Designing an antibody against mycoredoxin

The target is mycoredoxin from Actinomycetota: MADAPPVTVYWRPGCGFCSSLFRSLERSELDFDRVDIWQDEDAAAFVRSVANGNETVPTVQVGDVALVNPTGRDVLAALAEAS

The starting antibody Fv has a heavy chain (HC) and a light chain (LC), each numbered sequentially: VH: QVQLQESGPGLVKPSETLSLTCTVSGGSISSGYHYWGWIRQPPGKGLEWIGSIYSGGRTNYNPSLKSRVTISVDTSKNQFSLKMNSMTAADTAVYYCARQLEKGSSPWIYVVSPAFLYWGQGTLVTVSS VL: QSALTQPPSVSGAPGQRVAISCTGSSANIGKYNGVHWYQQLPRTAPKLLIYGNDKRPSGVPDRFSGSQSGTSASLVITGLQPEDEADYFCQSKDYRLNAQVFGTGTKVTVL

The predicted pose of the binder on its target:
């Protein structure tokens, strides 16, 4: 049983892609944290630092990497590679 | 095995422009999803990141140096270069080129805190009349 | 440019344990950032020693270990050897500046 890296989904209210991603990850029973970047300026700054200056959501951090606008499949693949 | 080698003048006059080149061997500068960086170290002092260039040409510069630094890549020669304008005595340092540790296999996957794995030997640049 | 803060020097006898601190801010050491460590022997280029807080590249002895807590990181050398006498630098990415930041450096002396 390998230690899984933390998974954090950066999102904002009204983001349709974010809602779709949440449903996909929940179907996979993945534990993850959600961070609303409109309520957290540090998180917004982090997203800009990995998304070429844009506040692109959803953005997902899996351990040492960030995925910009991934599918649930992309997140699971990145998690498996990191484990 | 990727190897990096700095080349350029060891002496630069005040107010002039430094130009350095890093030649990459043992791998292609245009393959993969790598960052290529310049770091300097004044004699007896610490390390200062100057800037990095992504394989696709996007640059990222130290904010304190940004106004006088340009980093570029020449894929046909497998090289990347540093140009630093308006040199002063404070810019005297050993200059290193380096490749940042690759992580992720896709252009949409970004390493949040890249490390510098492969380093050149460094070249001393002295700024003096 | 901001630097990560390290003690200027630490020392220990052969076989002993030394620890080097690296102190930053929430923008450069924390949940968004891994801390890396470099060893620089005299008149040589830095060599990556630890990456991502606690991972060792191939060939680095397991007497070197790293950790991170809050806005600080630590490099620990156990079983100190004479060849460990070198300068050590931490490094991370500051996500507010979008900049690579090195620590001030620590000279390790083996007594």

All structures and binding outcomes here are computed predictions, and none comes from an experiment.

Problem: HC Val112 packs against target Phe46, Asp64, Val65 and Ala66, and its backbone hydrogen-bonds to that of Asp64. LC Arg96 forms a salt bridge with target Asp42 and touches Ala45. What do HC Val112His and LC Arg96Asn do together?

Solution: They are expected to hurt greatly, so the starting design remains the template, the base for further changes. The mutant cannot be placed reliably on the target. Lost nonpolar packing, a lost charge pair or both may be responsible.

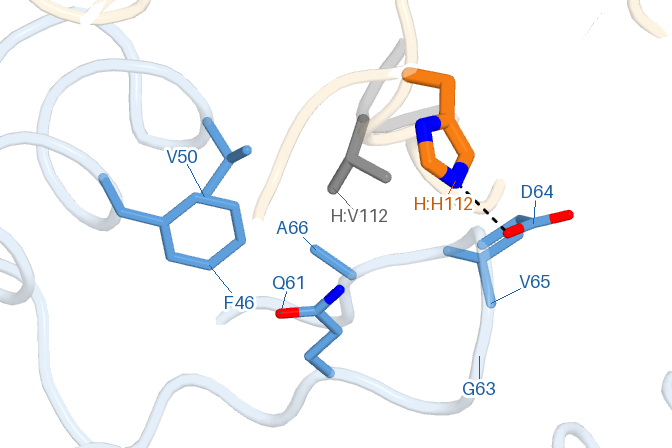
HC Val112His near target Phe46 and Asp64, with the old side chain gray, the new one orange and target residues blue. Throughout, dashed lines are the polar contacts of just the one model drawn; the text goes by what most predictions agree on, which may be fewer bonds.

Problem: LC Tyr95 lies against Asp42, Ala45 and Phe46 on a target helix. What if LC Tyr95Gln accompanies HC Val112Asn, which alters another neighbour of Phe46?

Solution: This pair should also hurt badly. No dependable pose emerges. Polar amides probably cover target Phe46 poorly, though the two effects cannot be separated.

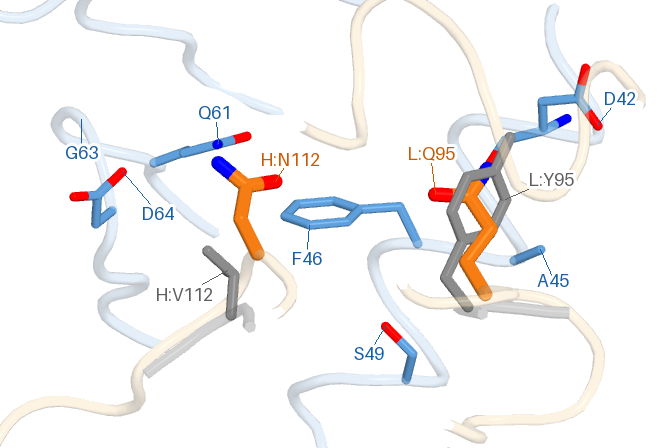
LC Tyr95Gln and HC Val112Asn with target Asp42, Ala45, Phe46 and Asp64.

Problem: What does HC Val112Lys do alone, replacing the valine between target Phe46 and Val65?

Solution: It is expected to hurt. The new contacts are uncertain, but a long, charged side chain plausibly suits this largely nonpolar spot less than compact valine, even with target Asp64 nearby.

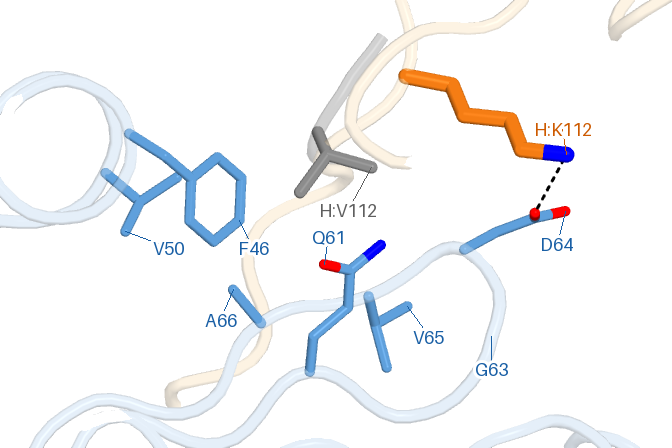
HC Val112Lys with target Phe46, Asp64 and Val65.

Problem: HC Val112Phe and LC Tyr95Glu again replace two residues touching target Phe46. How does this mutant fare?

Solution: The changes are predicted to hurt, and the binding geometry is unresolved. Phenylalanine may be too bulky, or glutamate may be repelled by target Asp42.

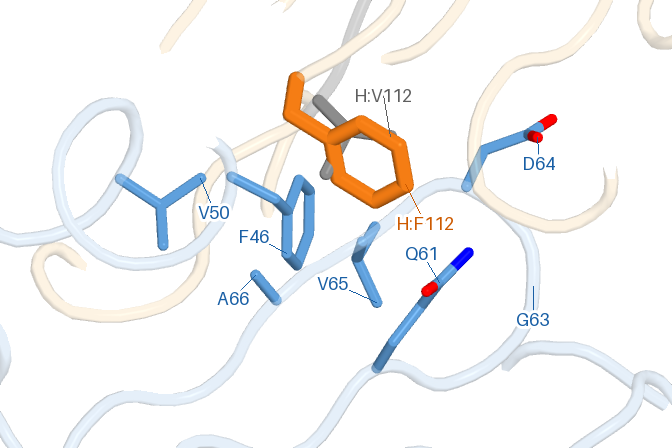
HC Val112Phe with target Phe46, Val50 and Val65.

Problem: LC Asn98 only grazes target Ser49. What follows from LC Asn98Arg?

Solution: Little difference is expected, and the template stays. Arginine rests more fully against target Ser49, but that contact apparently adds little.

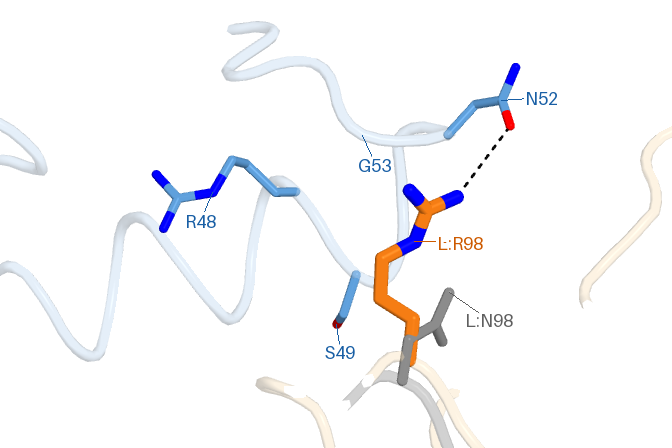
LC Asn98Arg with target Arg48, Ser49 and Asn52.

Problem: HC Val111 makes marginal contact with target Asp64. Does HC Val111Lys help or hurt?

Solution: It is expected to hurt. There is no trustworthy pose to show a salt bridge, and the slight original contact does not explain the loss. Valine may support the loop's shape.

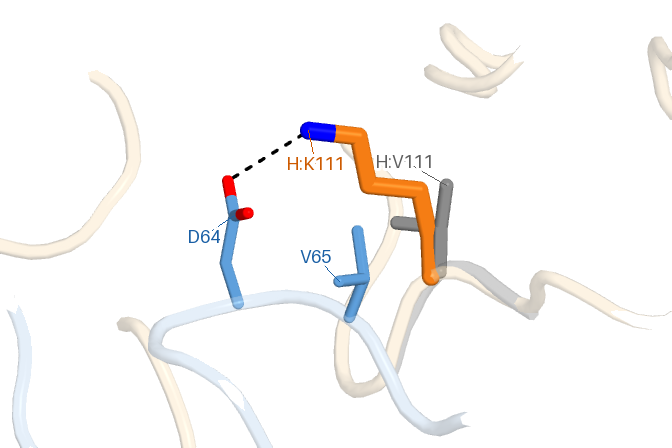
HC Val111Lys with target Asp64 and Val65.

Problem: LC Lys93 donates a hydrogen bond to the backbone of target Ser49. What is the effect of LC Lys93Tyr?

Solution: The prediction is that it hurts. The mutant's placement is uncertain, but a rigid ring may fit poorly where flexible lysine reaches the end of the target helix.

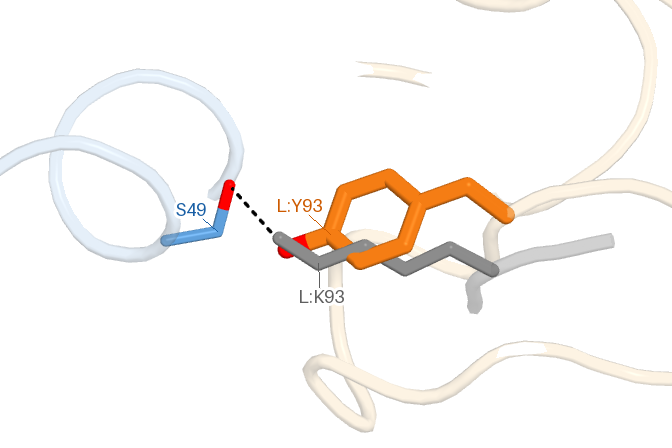
LC Lys93Tyr with target Ser49.

Problem: LC Tyr95 covers target Asp42, Ala45 and Phe46, while LC Arg96 pairs with Asp42. What about LC Tyr95Leu with LC Arg96Trp?

Solution: Predicted binding is about the same, so neither is kept. Leucine still touches target Ala45 and Phe46, while tryptophan meets Glu41 and Ala45 and hydrogen-bonds to Asp42. LC Tyr32 gains a hydrogen bond to target Asp40, but LC Lys93 loses its own, and HC Glu102 nears the like charge of target Asp64. Gains and losses seem to cancel.

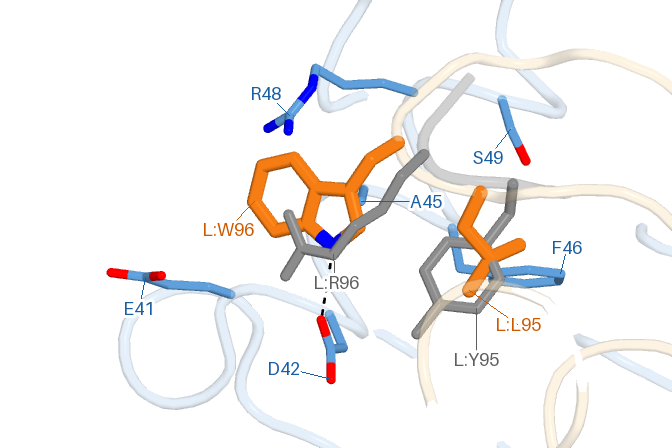
LC Tyr95Leu and LC Arg96Trp with target Glu41, Asp42, Ala45 and Phe46.

Problem: HC Arg58 leans on target Asn52, and HC Val112 on target Phe46 and Val65. What happens with HC Arg58Asn and HC Val112Asn?

Solution: Together they should hurt. No reliable structure results. The loss fits a preference for valine at HC 112, although removing the arginine may contribute.

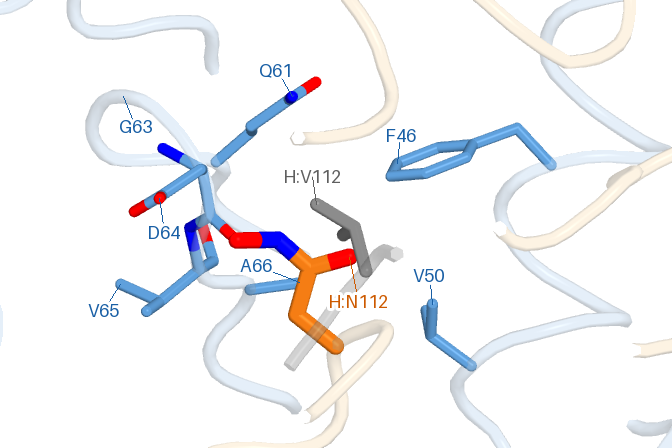
HC Val112Asn with target Phe46, Asp64 and Val65.

Problem: HC aside, LC Gly34 has no lasting contact with the target. What does LC Gly34Phe do?

Solution: It is expected to help, and this mutant becomes the template. The ring settles against target Gly63 and Asp64, probably covering loop surface that glycine, with no side chain, cannot reach.

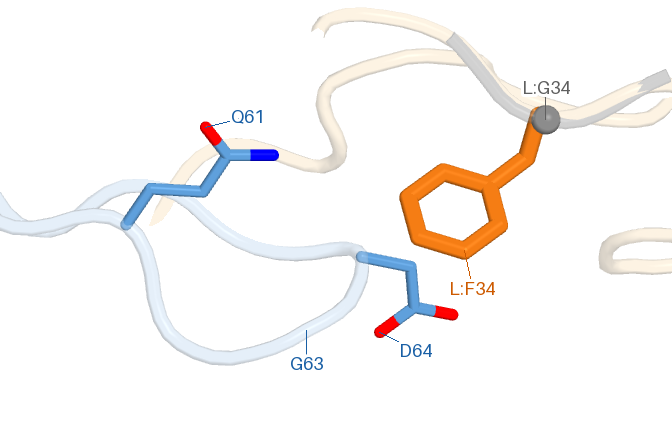
LC Gly34Phe with target Gln61, Gly63 and Asp64.

Problem: In this template, LC Tyr32 touches target Tyr10, Asp42, Ala43 and Phe46, and LC Asn98 touches target Ser49. How do LC Tyr32Arg and LC Asn98Arg fare?

Solution: They are expected to help greatly, and both enter the template. LC Arg32 forms a salt bridge with target Asp40 and a hydrogen bond with Tyr10 while lying against Ala43 and Phe46. LC Arg98 stays on target Ser49, and HC Lys103 now meets target Val65. Since LC Asn98Arg alone is neutral in the earlier template, Arg32 is the likelier source of the gain, though it is not tested alone.

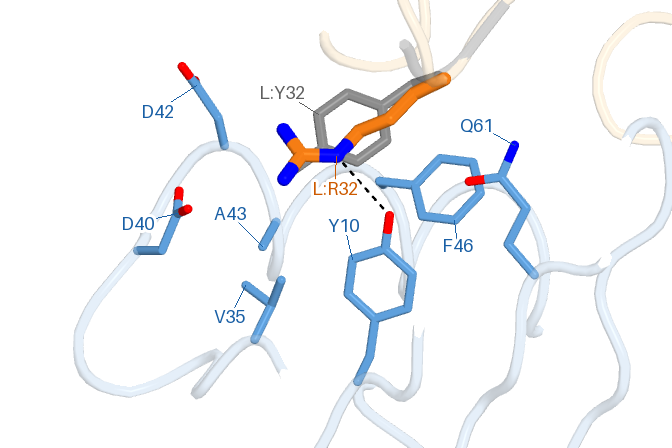
LC Tyr32Arg with target Tyr10, Asp40, Ala43 and Phe46.

Problem: HC Tyr110 touches target Val68 and shares a backbone hydrogen bond with Ala66. LC Arg96 pairs with target Asp42. What comes of HC Tyr110Leu and LC Arg96Lys?

Solution: The pair is predicted to be neutral and is left behind. Leucine keeps the backbone bond and packs against target Val50 instead, lysine keeps the salt bridge, and HC Ile109 gains contact with target Leu67. Preserving the main interactions likely explains the tolerance.

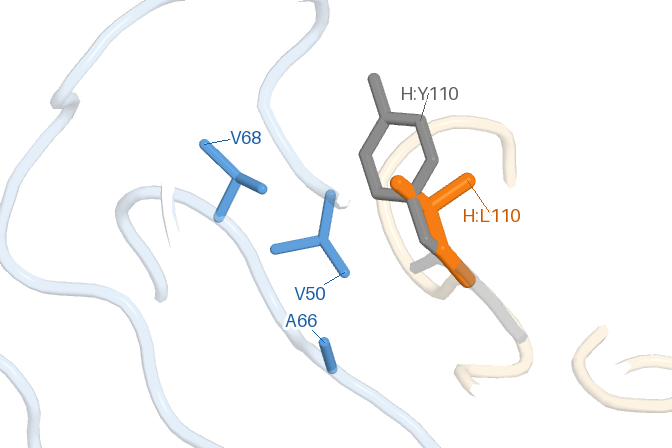
HC Tyr110Leu with target Val50, Ala66 and Val68.

Problem: HC Ser106 makes no consistent target contact, whereas HC Val112 still meets target Phe46 and Asp64 through Ala66. What do HC Ser106Gly and HC Val112His do?

Solution: They are expected to hurt severely. Histidine touches and hydrogen-bonds to target Asp64, but valine's backbone bond and other packing disappear. HC Trp108 loses a backbone bond to target Val68, HC Tyr110 leaves that same residue, and HC Lys103 leaves target Val65. Histidine probably pries the loop from the target strand, though glycine could also loosen it.

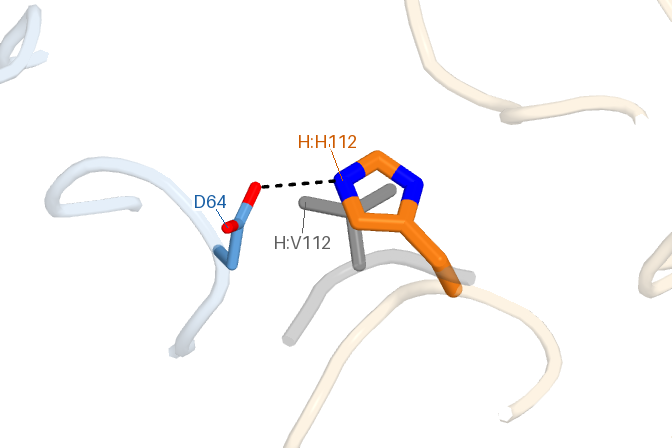
HC Val112His with target Asp64, the old binder overlaid on the new pose.

Problem: HC Ile109 rests on target Val65, and LC Arg32 engages target Tyr10, Asp40, Ala43 and Phe46. What is the effect of HC Ile109Thr with LC Arg32Lys?

Solution: These changes should hurt considerably. Threonine touches target Val65 and Leu67. Lysine touches target Tyr10 and Phe46 but makes neither the hydrogen bond nor the salt bridge. This suggests that positive charge alone cannot replace arginine's broad guanidinium group, although the more polar threonine may share the blame.

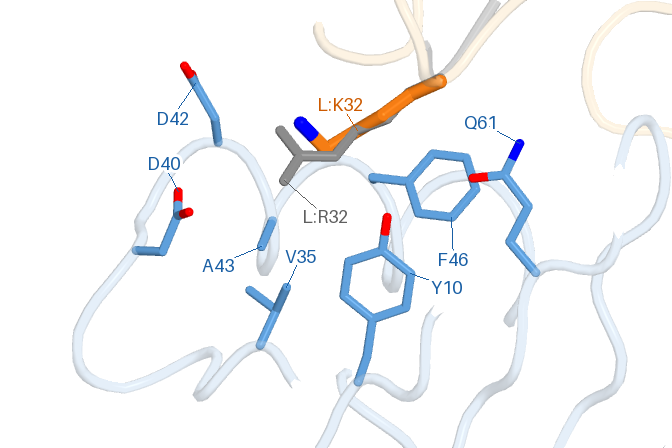
LC Arg32Lys with target Tyr10, Asp40 and Phe46.

Problem: LC Arg32 and LC Arg96 pair with target Asp40 and Asp42, respectively. What about LC Arg32Trp with LC Arg96Lys?

Solution: The combination is predicted to hurt greatly. Tryptophan hydrogen-bonds to target Tyr10 and covers Asp42, Ala43 and Phe46, but the Asp40 salt bridge is gone. LC Tyr95 also loses contact with target Asp42. Lysine keeps its salt bridge and is tolerated in an earlier mutant, so losing LC Arg32 is the likelier cause.

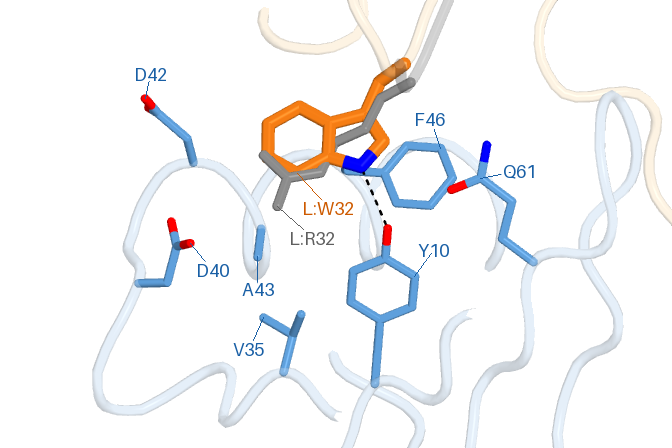
LC Arg32Trp with target Tyr10, Asp40, Asp42 and Phe46.

Problem: HC Tyr110 contacts target Ala66 and Val68, and LC Tyr95 contacts target Asp42, Ala45 and Phe46. What follows from HC Tyr110Val and LC Tyr95Phe?

Solution: They are expected to help, and both join the template. Valine keeps the backbone bond to target Ala66 and packs against Val50 rather than Val68. Phenylalanine retains the helix contacts without a hydroxyl. Valine's preference for extended backbones or the less polar ring could explain the gain, but neither change is isolated.

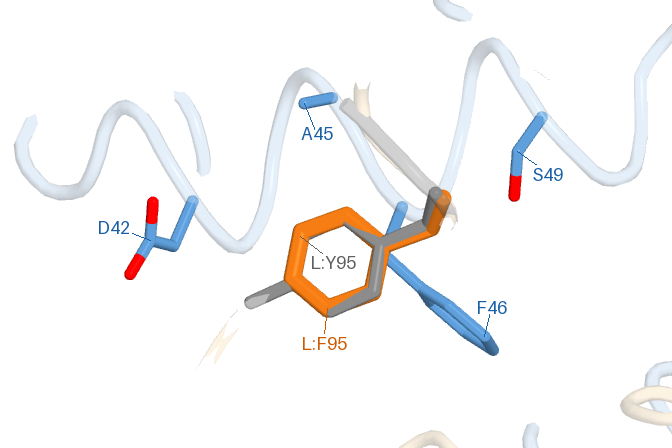
LC Tyr95Phe with target Asp42, Ala45 and Phe46.

This last template is the best design overall, with a confidently modelled interface and far better predicted binding than the start. It carries HC Tyr110Val and LC Tyr32Arg, Gly34Phe, Tyr95Phe and Asn98Arg.

Final design: VH: QVQLQESGPGLVKPSETLSLTCTVSGGSISSGYHYWGWIRQPPGKGLEWIGSIYSGGRTNYNPSLKSRVTISVDTSKNQFSLKMNSMTAADTAVYYCARQLEKGSSPWIVVVSPAFLYWGQGTLVTVSS VL: QSALTQPPSVSGAPGQRVAISCTGSSANIGKRNFVHWYQQLPRTAPKLLIYGNDKRPSGVPDRFSGSQSGTSASLVITGLQPEDEADYFCQSKDFRLRAQVFGTGTKVTVL

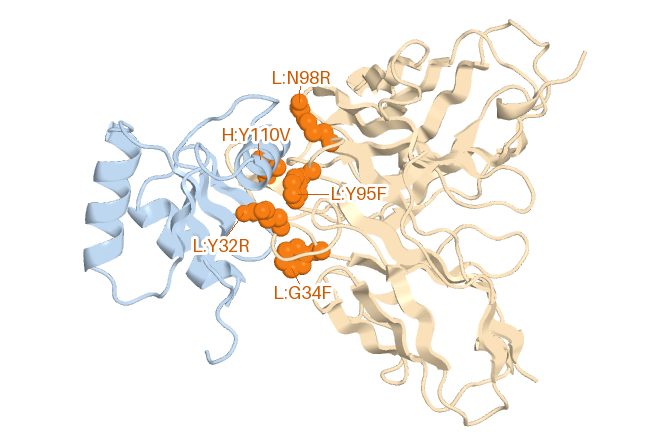
The final complex, with the target pale blue, the binder pale orange and side chains that differ from the start as orange spheres.

The predictions favor a binder that follows the target's strand while covering the neighbouring helix. HC Trp108, Val110 and Val112 make backbone hydrogen bonds to target Val68, Ala66 and Asp64, respectively. Compact, nonpolar valine is preferred at HC 112, while HC 110 accepts several hydrophobic side chains. A hydrophobic residue at LC 95 suits target Ala45 and Phe46, and phenylalanine at LC 34 extends the packing to target Gly63 and Asp64.

At the target's acidic patch, the predictions favor arginine at LC 32, reaching both Asp40 and Tyr10. LC 96 is more tolerant, with arginine, lysine or tryptophan able to bond to target Asp42. The changes to avoid are polar, charged or bulky residues at HC 112, lysine at HC 111 and tyrosine at LC 93. Judging from paired changes only, the predictions also disfavor glutamine or glutamate at LC 95 and lysine or tryptophan at LC 32.